# Reading a Binder Interface on Asp f 15, One Substitution at a Time

## The starting design and how it sits

The target is Asp f 15, an allergen from the mold Aspergillus. The binder is a 66-residue helical minibinder. Every structure and every outcome described here is computed; nothing has been measured at the bench.

Target sequence: MKFTAVLSLLPLLLTSSLAAPVEVEIEERAAAAASTVSWDAKFDVAGSSMTTVACSDGTNGLMTKGYSTFGSLPSFPRIGGAPTIPGWNSPQCGACYSLEYNGRSIYITAIDAAPGGFNIGMTAMNTLTNGQAEALGRLKDIRFGFMRCVNADLNE

Starting design: QFNFTDEQMDKLPLKYFLAAEELHEILKANPDLSDEEYIEKYKELLKKYMSENPVLGKYWKYYYGK

This is the structural model for those sequences.
């Protein structure tokens, strides 16, 4: 092809290479980003209504997918608020995260808004902290990443 | 309401990750930051990473911009 031989490929390759390396580098950083996490025992209450959280109804809500209570979620009690959910009907409702602290990891399904950090149940925090949820309170230096939900119903 | 392209939807989590990394550095430098200051800095960082695109800017304004 004639225009490929004219070195037009060099500028196109450079722009593609520059865009790709920059996006990959940014994605790798963002995929393992730092956060805070707090706990709230309300997320351990199976009978709690989904109407009480940001991911209630609406096109992206969990009630719309058939989940009316916290305990109806397959991942309960590994649920909580995420900093990626700013409010009602967020496109990030139902997304799943890995949280890591001191070599321990848990997986959380996001059901609620939480400004600037995660807010998870006491059971989930005790799993993350080896039973130290009450002693530690809010953690200010955890790692989080997006992951595929272990329950295909929420992820698909 | 926002008319996201597939690319914009795929990149939205990355904007949150970038803001979170920068916010973490601010917290390390300012460990006594109040909850209100923390939330305001988070909103400002999200604005920075979302303003480059008009659709993401509308998303930011809807949820954070009051």

Helix 1 of the binder carries much of the modelled interface. Its Met9 and Leu12 rest on the target's Pro91, Pro13 meets target Phe146, and Tyr16 meets target Thr84. Further along, Phe17 covers target alanines and the aromatic pair Phe144 and Phe146. Glu21 forms a salt bridge with target Arg143 and a hydrogen bond to the backbone of target Ala34, while His24 hydrogen-bonds to target Asp141.

Helix 2 adds Tyr38, Ile39 and Tyr42, which lie along target Pro83, Pro115 and Gly116. Helix 3 brings Tyr59, Tyr63 and Tyr64 to the target loop running from Pro86 to Pro91.

Each variant below is compared with the best design so far. A variant that scores above it replaces it; otherwise the design stays as it was.

## Leu18Phe

Q: Leu18 sits on helix 1. What does a larger, aromatic phenylalanine do there?

A: The variant scores far below the best design so far, so Leu18 stays. Leu18 has no steady contact with the target, and with Phe18 the model finds no placement of the binder it can trust. The added bulk may be hard to accommodate, but without a reliable pose the contacts cannot show why.

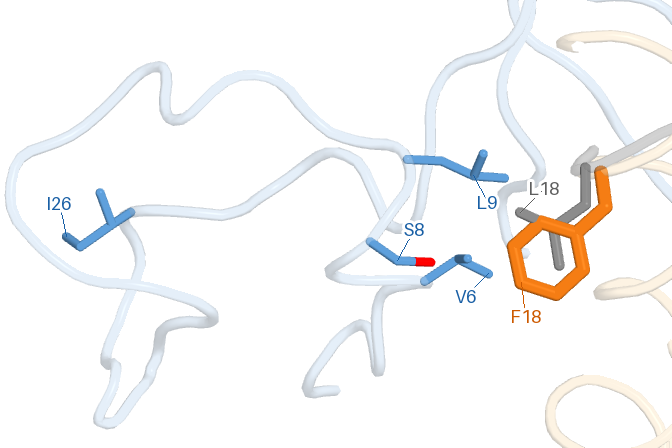
Close-up of Leu18Phe, with the old side chain in gray, the new one in orange and target residues Val6, Ser8, Leu9 and Ile26 in blue. The close-ups each come from a single predicted structure, whose polar contacts are dashed; the text counts only contacts that most of the models share.

## Asp10Tyr

Q: Near the start of helix 1, a negatively charged aspartate becomes a neutral, aromatic tyrosine. Does the design gain or lose?

A: It gains: the predicted effect is positive, and Tyr10 is carried forward. Asp10 makes no steady contact, whereas Tyr10 packs against target Glu27 and hydrogen-bonds to it. A likely reason is charge, since aspartate and glutamate repel each other and tyrosine does not share that problem. Elsewhere, Tyr42 loses its packing on target Pro83.

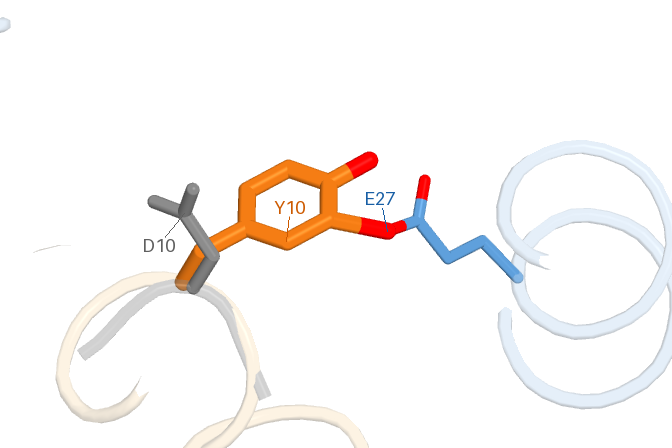
Close-up of Asp10Tyr with target residue Glu27.

## Tyr64Phe

Q: On helix 3, this substitution removes only a hydroxyl group from Tyr64. How much does that matter?

A: Predicted affinity decreases, and Tyr64 is kept. Both rings pack on target Pro86, so the lost polarity may be what counts, although no direct contact of the hydroxyl shows how. Other contacts shift too: Tyr42 regains target Pro83, while Leu12 loses target Gln92 and Tyr63 loses a hydrogen bond to the backbone of target Ser90.

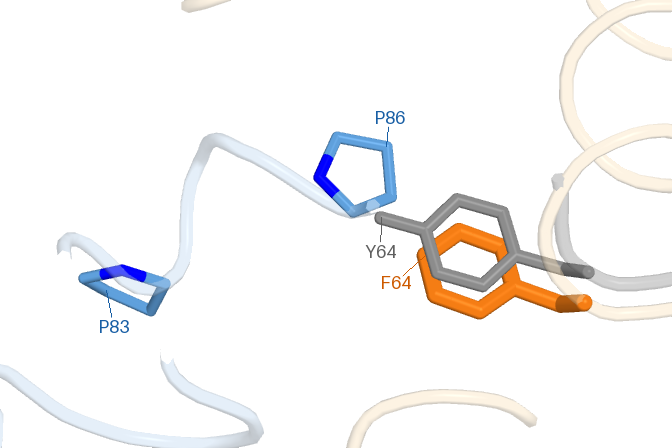
Close-up of Tyr64Phe with target residues Pro83 and Pro86.

## Tyr16His

Q: Can histidine, a smaller and more polar ring, stand in for Tyr16 in the middle of helix 1?

A: Not according to the model, which puts the variant below the best design so far; Tyr16 remains. The tyrosine packs on target Pro83 and Thr84, and histidine keeps only Thr84. The smaller ring probably covers less of this surface. Tyr42 picks up target Pro83, but that does not make up the difference.

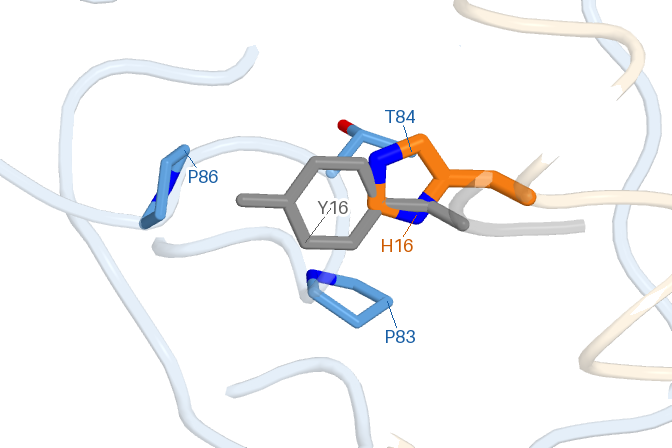
Close-up of Tyr16His with target residues Pro83, Thr84 and Pro86.

## Ala20Leu

Q: Ala20 lies on the face of helix 1 that looks toward the target. What follows from giving it a much larger greasy side chain?

A: A large predicted gain: the variant scores far above the best design so far, and Leu20 is carried forward. Ala20 only grazes target Ala33, Ala34 and Phe144. Leu20 packs on target Pro83, Gly116 and Phe144, which suggests that the extra hydrophobic bulk fills space alanine leaves open. Leu27 also gains packing on target Lys140, while Phe4 and Leu12 lose contacts with target Pro91 and Gln92.

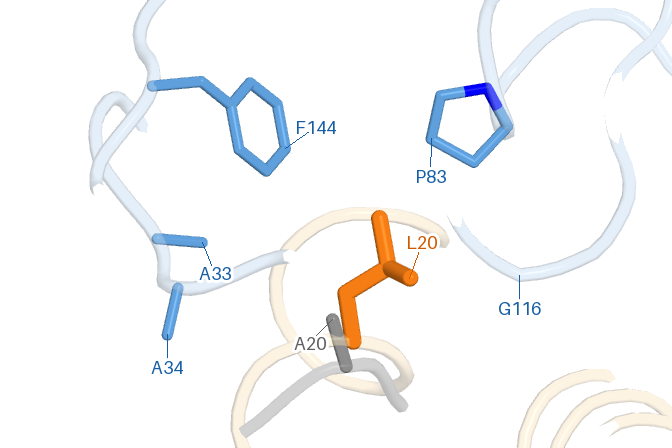
Close-up of Ala20Leu with target residues Ala33, Ala34, Pro83, Gly116 and Phe144.

## Tyr10Glu

Q: Position 10 is now tyrosine. What if it becomes glutamate, restoring a negative charge?

A: The predicted effect is negative, so Tyr10 stays. The packing and hydrogen bond with target Glu27 both vanish, and Glu10 finds no steady partner. Like charges repel, which fits both this result and the earlier gain on removing Asp10. A new hydrogen bond from Tyr63 to the backbone of target Asn89 does not compensate.

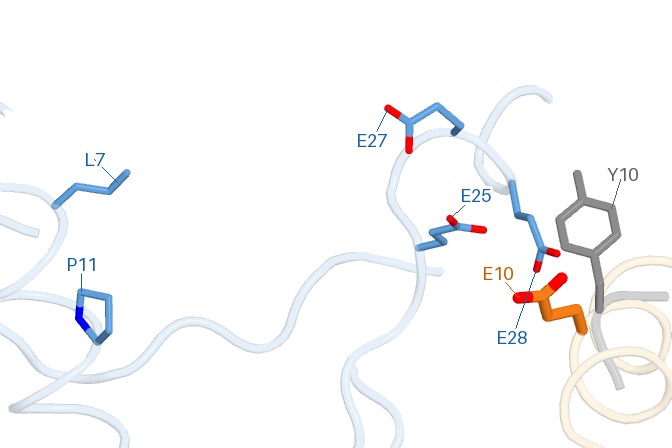
Close-up of Tyr10Glu with target residues Leu7, Pro11, Glu25, Glu27 and Glu28.

## Leu23Tyr

Q: Leu23 is on helix 1. Does a bulky tyrosine with a polar tip help here?

A: Predicted affinity decreases sharply, and Leu23 is retained. Tyr23 does pack on target Gly116, which Leu23 scarcely reaches, yet neighbors pay for it. Leu27 loses target Lys140, Asp35 loses its salt bridge with target Arg138, and Tyr38 loses its hydrogen bond to the backbone of target Gly116. The larger side chain may disturb the surrounding fit.

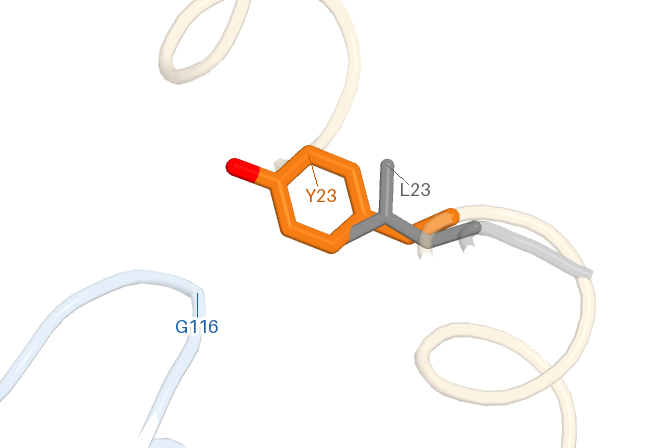
Close-up of Leu23Tyr with target residue Gly116.

## Pro13Arg

Q: Early in helix 1, compact Pro13 gives way to a long, positively charged arginine. Up or down?

A: Up: the variant scores above the best design so far, and Arg13 is carried forward. Proline and arginine both pack on target Phe146, so the direct contact does not explain the gain. Around it, Phe4 regains target Pro91, Leu12 regains target Gln92 and Tyr42 regains target Pro83, while Tyr16 loses target Pro83. These shifts may contribute, but none can be singled out.

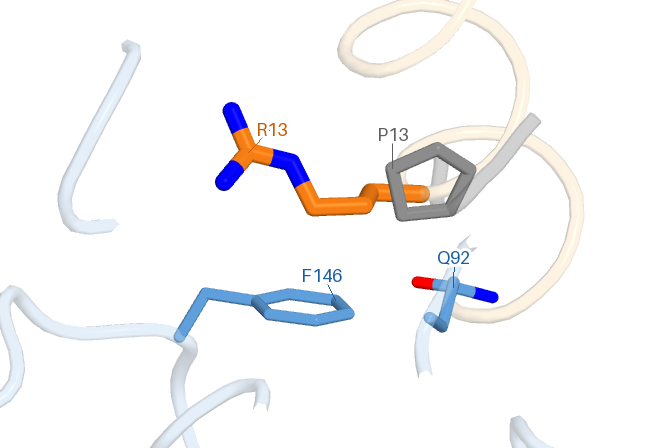
Close-up of Pro13Arg with target residues Gln92 and Phe146.

## Tyr16Leu

Q: Histidine has already been tried at position 16. How does leucine, greasy but not aromatic, compare with tyrosine?

A: It scores far below the best design so far, and Tyr16 stays again. Leu16 still packs on target Thr84 and even adds target Gln92, so counting neighbors would mislead here. With both replacements falling short, the large tyrosine ring seems to suit this spot. Tyr42 also loses its packing on target Pro115.

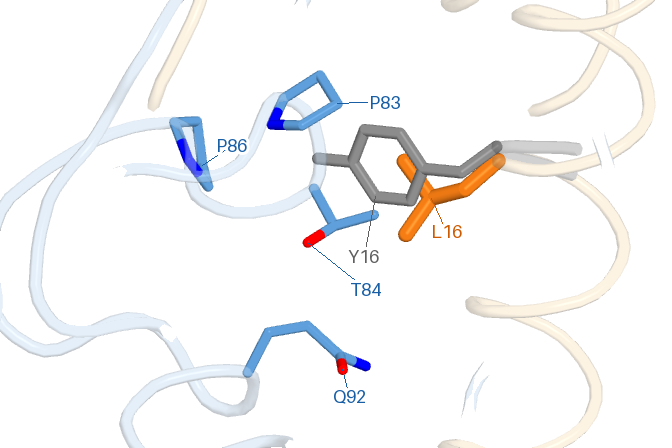
Close-up of Tyr16Leu with target residues Pro83, Thr84, Pro86 and Gln92.

## Leu12Tyr

Q: Would a tyrosine serve better than Leu12, one helical turn before Tyr16?

A: The model says no: the predicted effect is negative, and Leu12 is kept. Leu12 packs on target Gln92, but Tyr12 settles into no steady contact. The bigger, more polar side chain probably does not fit where leucine does.

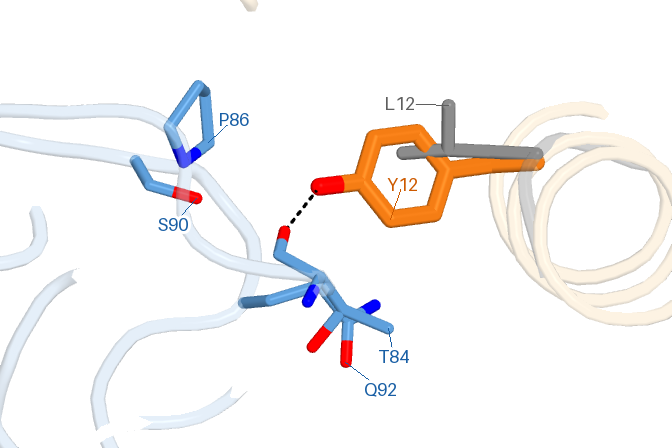
Close-up of Leu12Tyr, the old binder laid onto the new pose, with target residues Thr84, Pro86, Ser90 and Gln92.

## Glu21Gln

Q: This substitution on helix 1 removes a negative charge but keeps nearly the same shape. What does the charge contribute?

A: Little, by this prediction: the variant scores level with the best design so far, and Glu21 stays. Gln21 loses the salt bridge with target Arg143 and the packing on target Ala33, yet keeps the hydrogen bond to the backbone of target Ala34. That surviving bond may help explain the small effect.

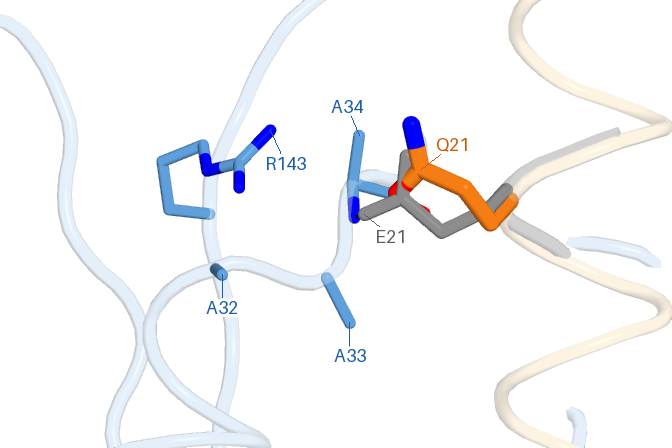
Close-up of Glu21Gln with target residues Ala32, Ala33, Ala34 and Arg143.

## Met9Leu

Q: Met9 and leucine are both hydrophobic and similar in size. Does swapping them on helix 1 register?

A: Hardly; predicted affinity is essentially unchanged, and Met9 remains. Leucine keeps the packing on target Pro91 and gives up target Gln92. Similar greasy character probably makes the two nearly interchangeable.

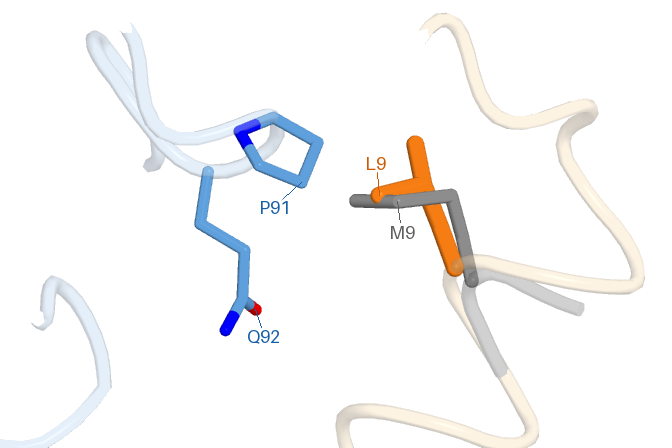
Close-up of Met9Leu with target residues Pro91 and Gln92.

## Tyr38Glu

Q: On helix 2, an aromatic residue becomes a negatively charged one. What is the net result?

A: The predicted effect is neutral, so Tyr38 is retained. Tyr38 packs on target Gly116 and hydrogen-bonds to its backbone. Glu38 trades both for a salt bridge with target Arg138, a natural match of opposite charges that may offset the loss. Leu27 also loses target Lys140.

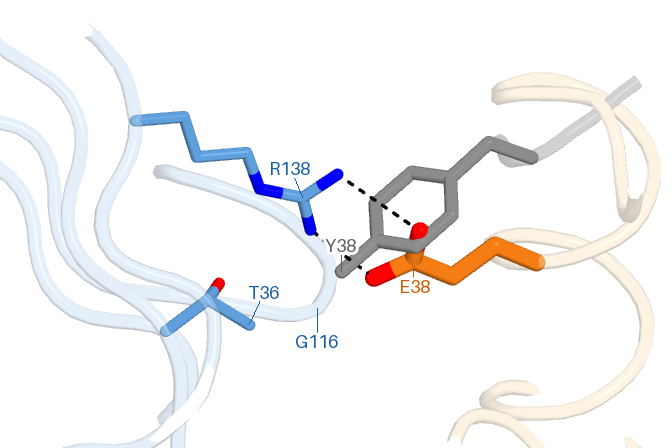
Close-up of Tyr38Glu with target residues Thr36, Gly116 and Arg138.

## Leu27Met

Q: Toward the end of helix 1, does a more flexible methionine improve on Leu27?

A: It scores about the same, and Leu27 stays. Met27 keeps target Lys140 and adds target Thr36, but the extra contact brings no clear predicted benefit. Both side chains are hydrophobic and of similar size, which fits the small effect.

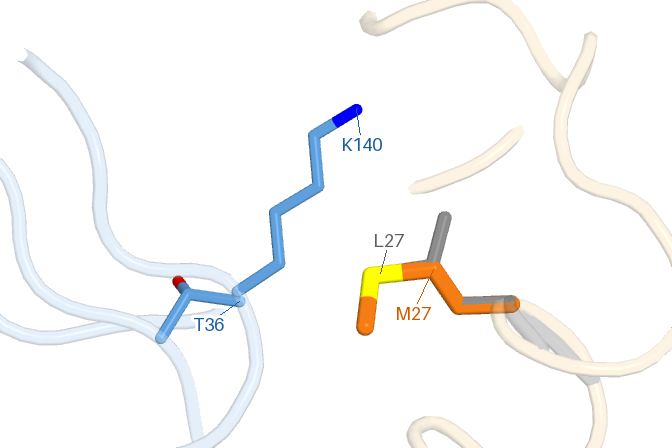
Close-up of Leu27Met with target residues Thr36 and Lys140.

## Ile39Val

Q: Ile39 is on helix 2. What does trimming it to the slightly smaller valine do?

A: No clear change is predicted, and Ile39 is kept. Either side chain packs on target Pro115, so the small loss of bulk seems tolerable.

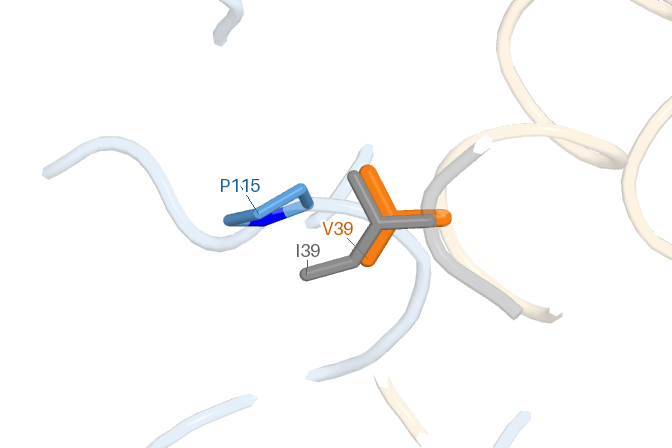
Close-up of Ile39Val with target residue Pro115.

## Phe17Ala

Q: Phe17 is a large aromatic residue on helix 1. What if it is cut back to alanine?

A: Predicted affinity increases, and Ala17 is carried forward. The contacts would suggest the opposite. Phe17 packs on target Ala31, Ala32, Ala33, Phe144 and Phe146, while Ala17 only brushes the three alanines. Tyr38 gains target Thr36 but loses its hydrogen bond to the backbone of target Gly116, and Tyr42 loses target Pro115 and Gly116. The cause of the gain remains unexplained.

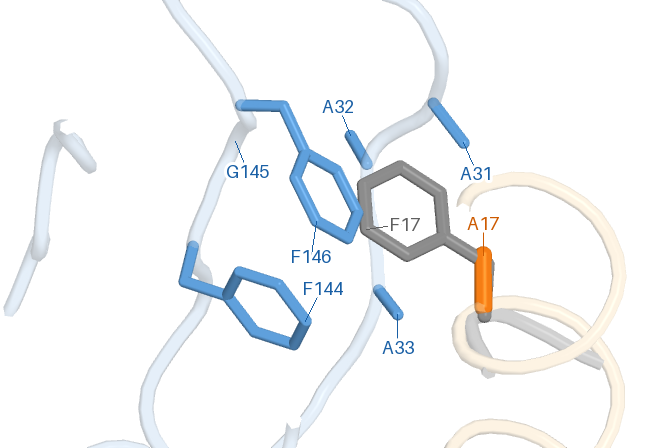
Close-up of Phe17Ala with target residues Ala31, Ala32, Ala33, Phe144, Gly145 and Phe146.

## Ile39Tyr

Q: With Ala17 in place, how does position 39 take a much larger, aromatic side chain?

A: It takes it without a clear gain or loss, so Ile39 stays. Tyr39 still packs on target Pro115. Tyr10 and Leu14 gain contacts with target Glu27 and Ala30, Tyr38 loses target Thr36, and the overall prediction barely moves.

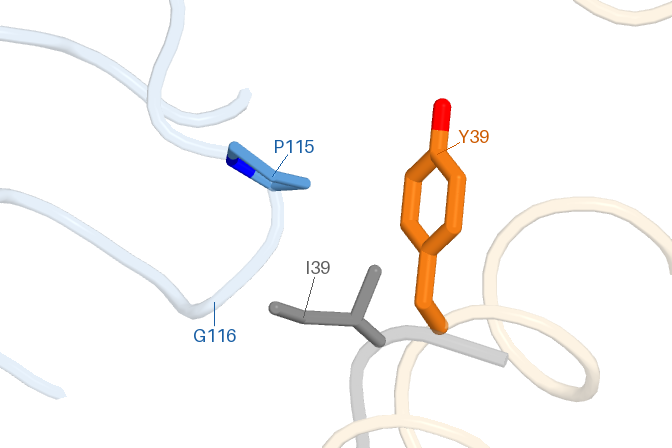
Close-up of Ile39Tyr with target residues Pro115 and Gly116.

## Ile39Val, with Ala17 present

Q: Does valine at position 39 behave differently now that position 17 has changed?

A: It does not: the variant again scores on a par with the best design so far, and Ile39 remains. Packing on target Pro115 is preserved, as before, which suits a position that seems indifferent to size.

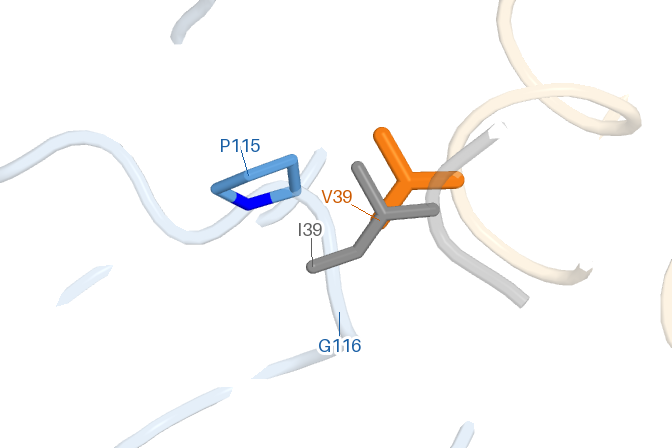
Close-up of Ile39Val with target residues Pro115 and Gly116.

## Leu12Phe

Q: Tyrosine has been tried at position 12. Does phenylalanine, without the polar hydroxyl, do any better against leucine?

A: It too scores below the best design so far, and Leu12 is kept. Phe12 holds on to target Gln92, but Met9 loses target Pro91, Pro31 loses its backbone hydrogen bond to target Lys140, and Tyr38 loses target Thr36. Since both aromatic replacements fall short, ring bulk is a plausible culprit.

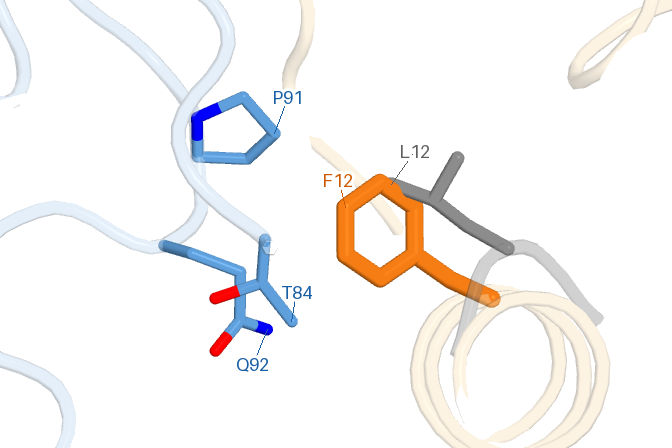
Close-up of Leu12Phe with target residues Thr84, Pro91 and Gln92.

## The final design

The overall best is the starting design with Asp10Tyr/Pro13Arg/Phe17Ala/Ala20Leu, and it is predicted to bind far better than the start.

Final design: QFNFTDEQMYKLRLKYALALEELHEILKANPDLSDEEYIEKYKELLKKYMSENPVLGKYWKYYYGK

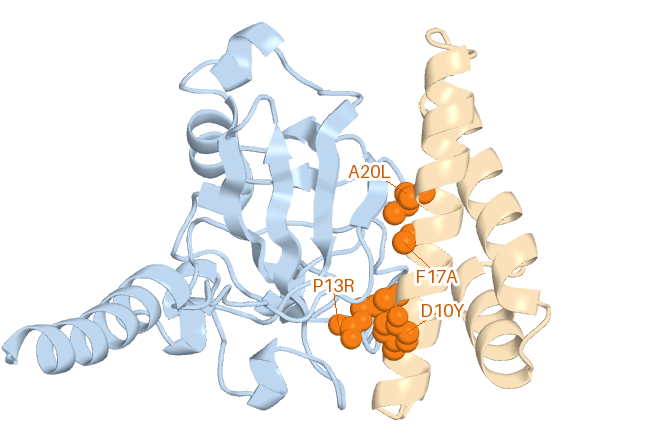
The whole final complex, with the target in pale blue, the binder in pale orange and the side chains that differ from the start as orange spheres.

## What this target wants from a binder

The predictions favor a helix 1 that fits closely without being bulky everywhere. Position 20 wants a hydrophobic side chain larger than alanine, to fill the space beside target Pro83 and Phe144. Position 16 wants tyrosine over histidine or leucine, and position 12 wants leucine over either aromatic tried. Position 17 does better with alanine than phenylalanine, for reasons the contacts do not reveal.

Near target Glu27, a negative charge at position 10 is best avoided. Tyrosine is favored there, though its contact comes and goes between models and is not steady in the final one. Arginine is favored over proline at position 13, again without a clear contact-based reason.

On helix 3, Tyr64 is preferred to phenylalanine against target Pro86. Tyr63 and, on helix 2, Tyr42 reach the target's backbone through hydrogen bonds in the final model, but neither was varied, so their importance is only suggested.

Positions 9, 21, 27, 38 and 39 tolerate the substitutions tried. The predictions also advise against added aromatic bulk at positions 18 and 23, and against judging a change by its number of contacts alone.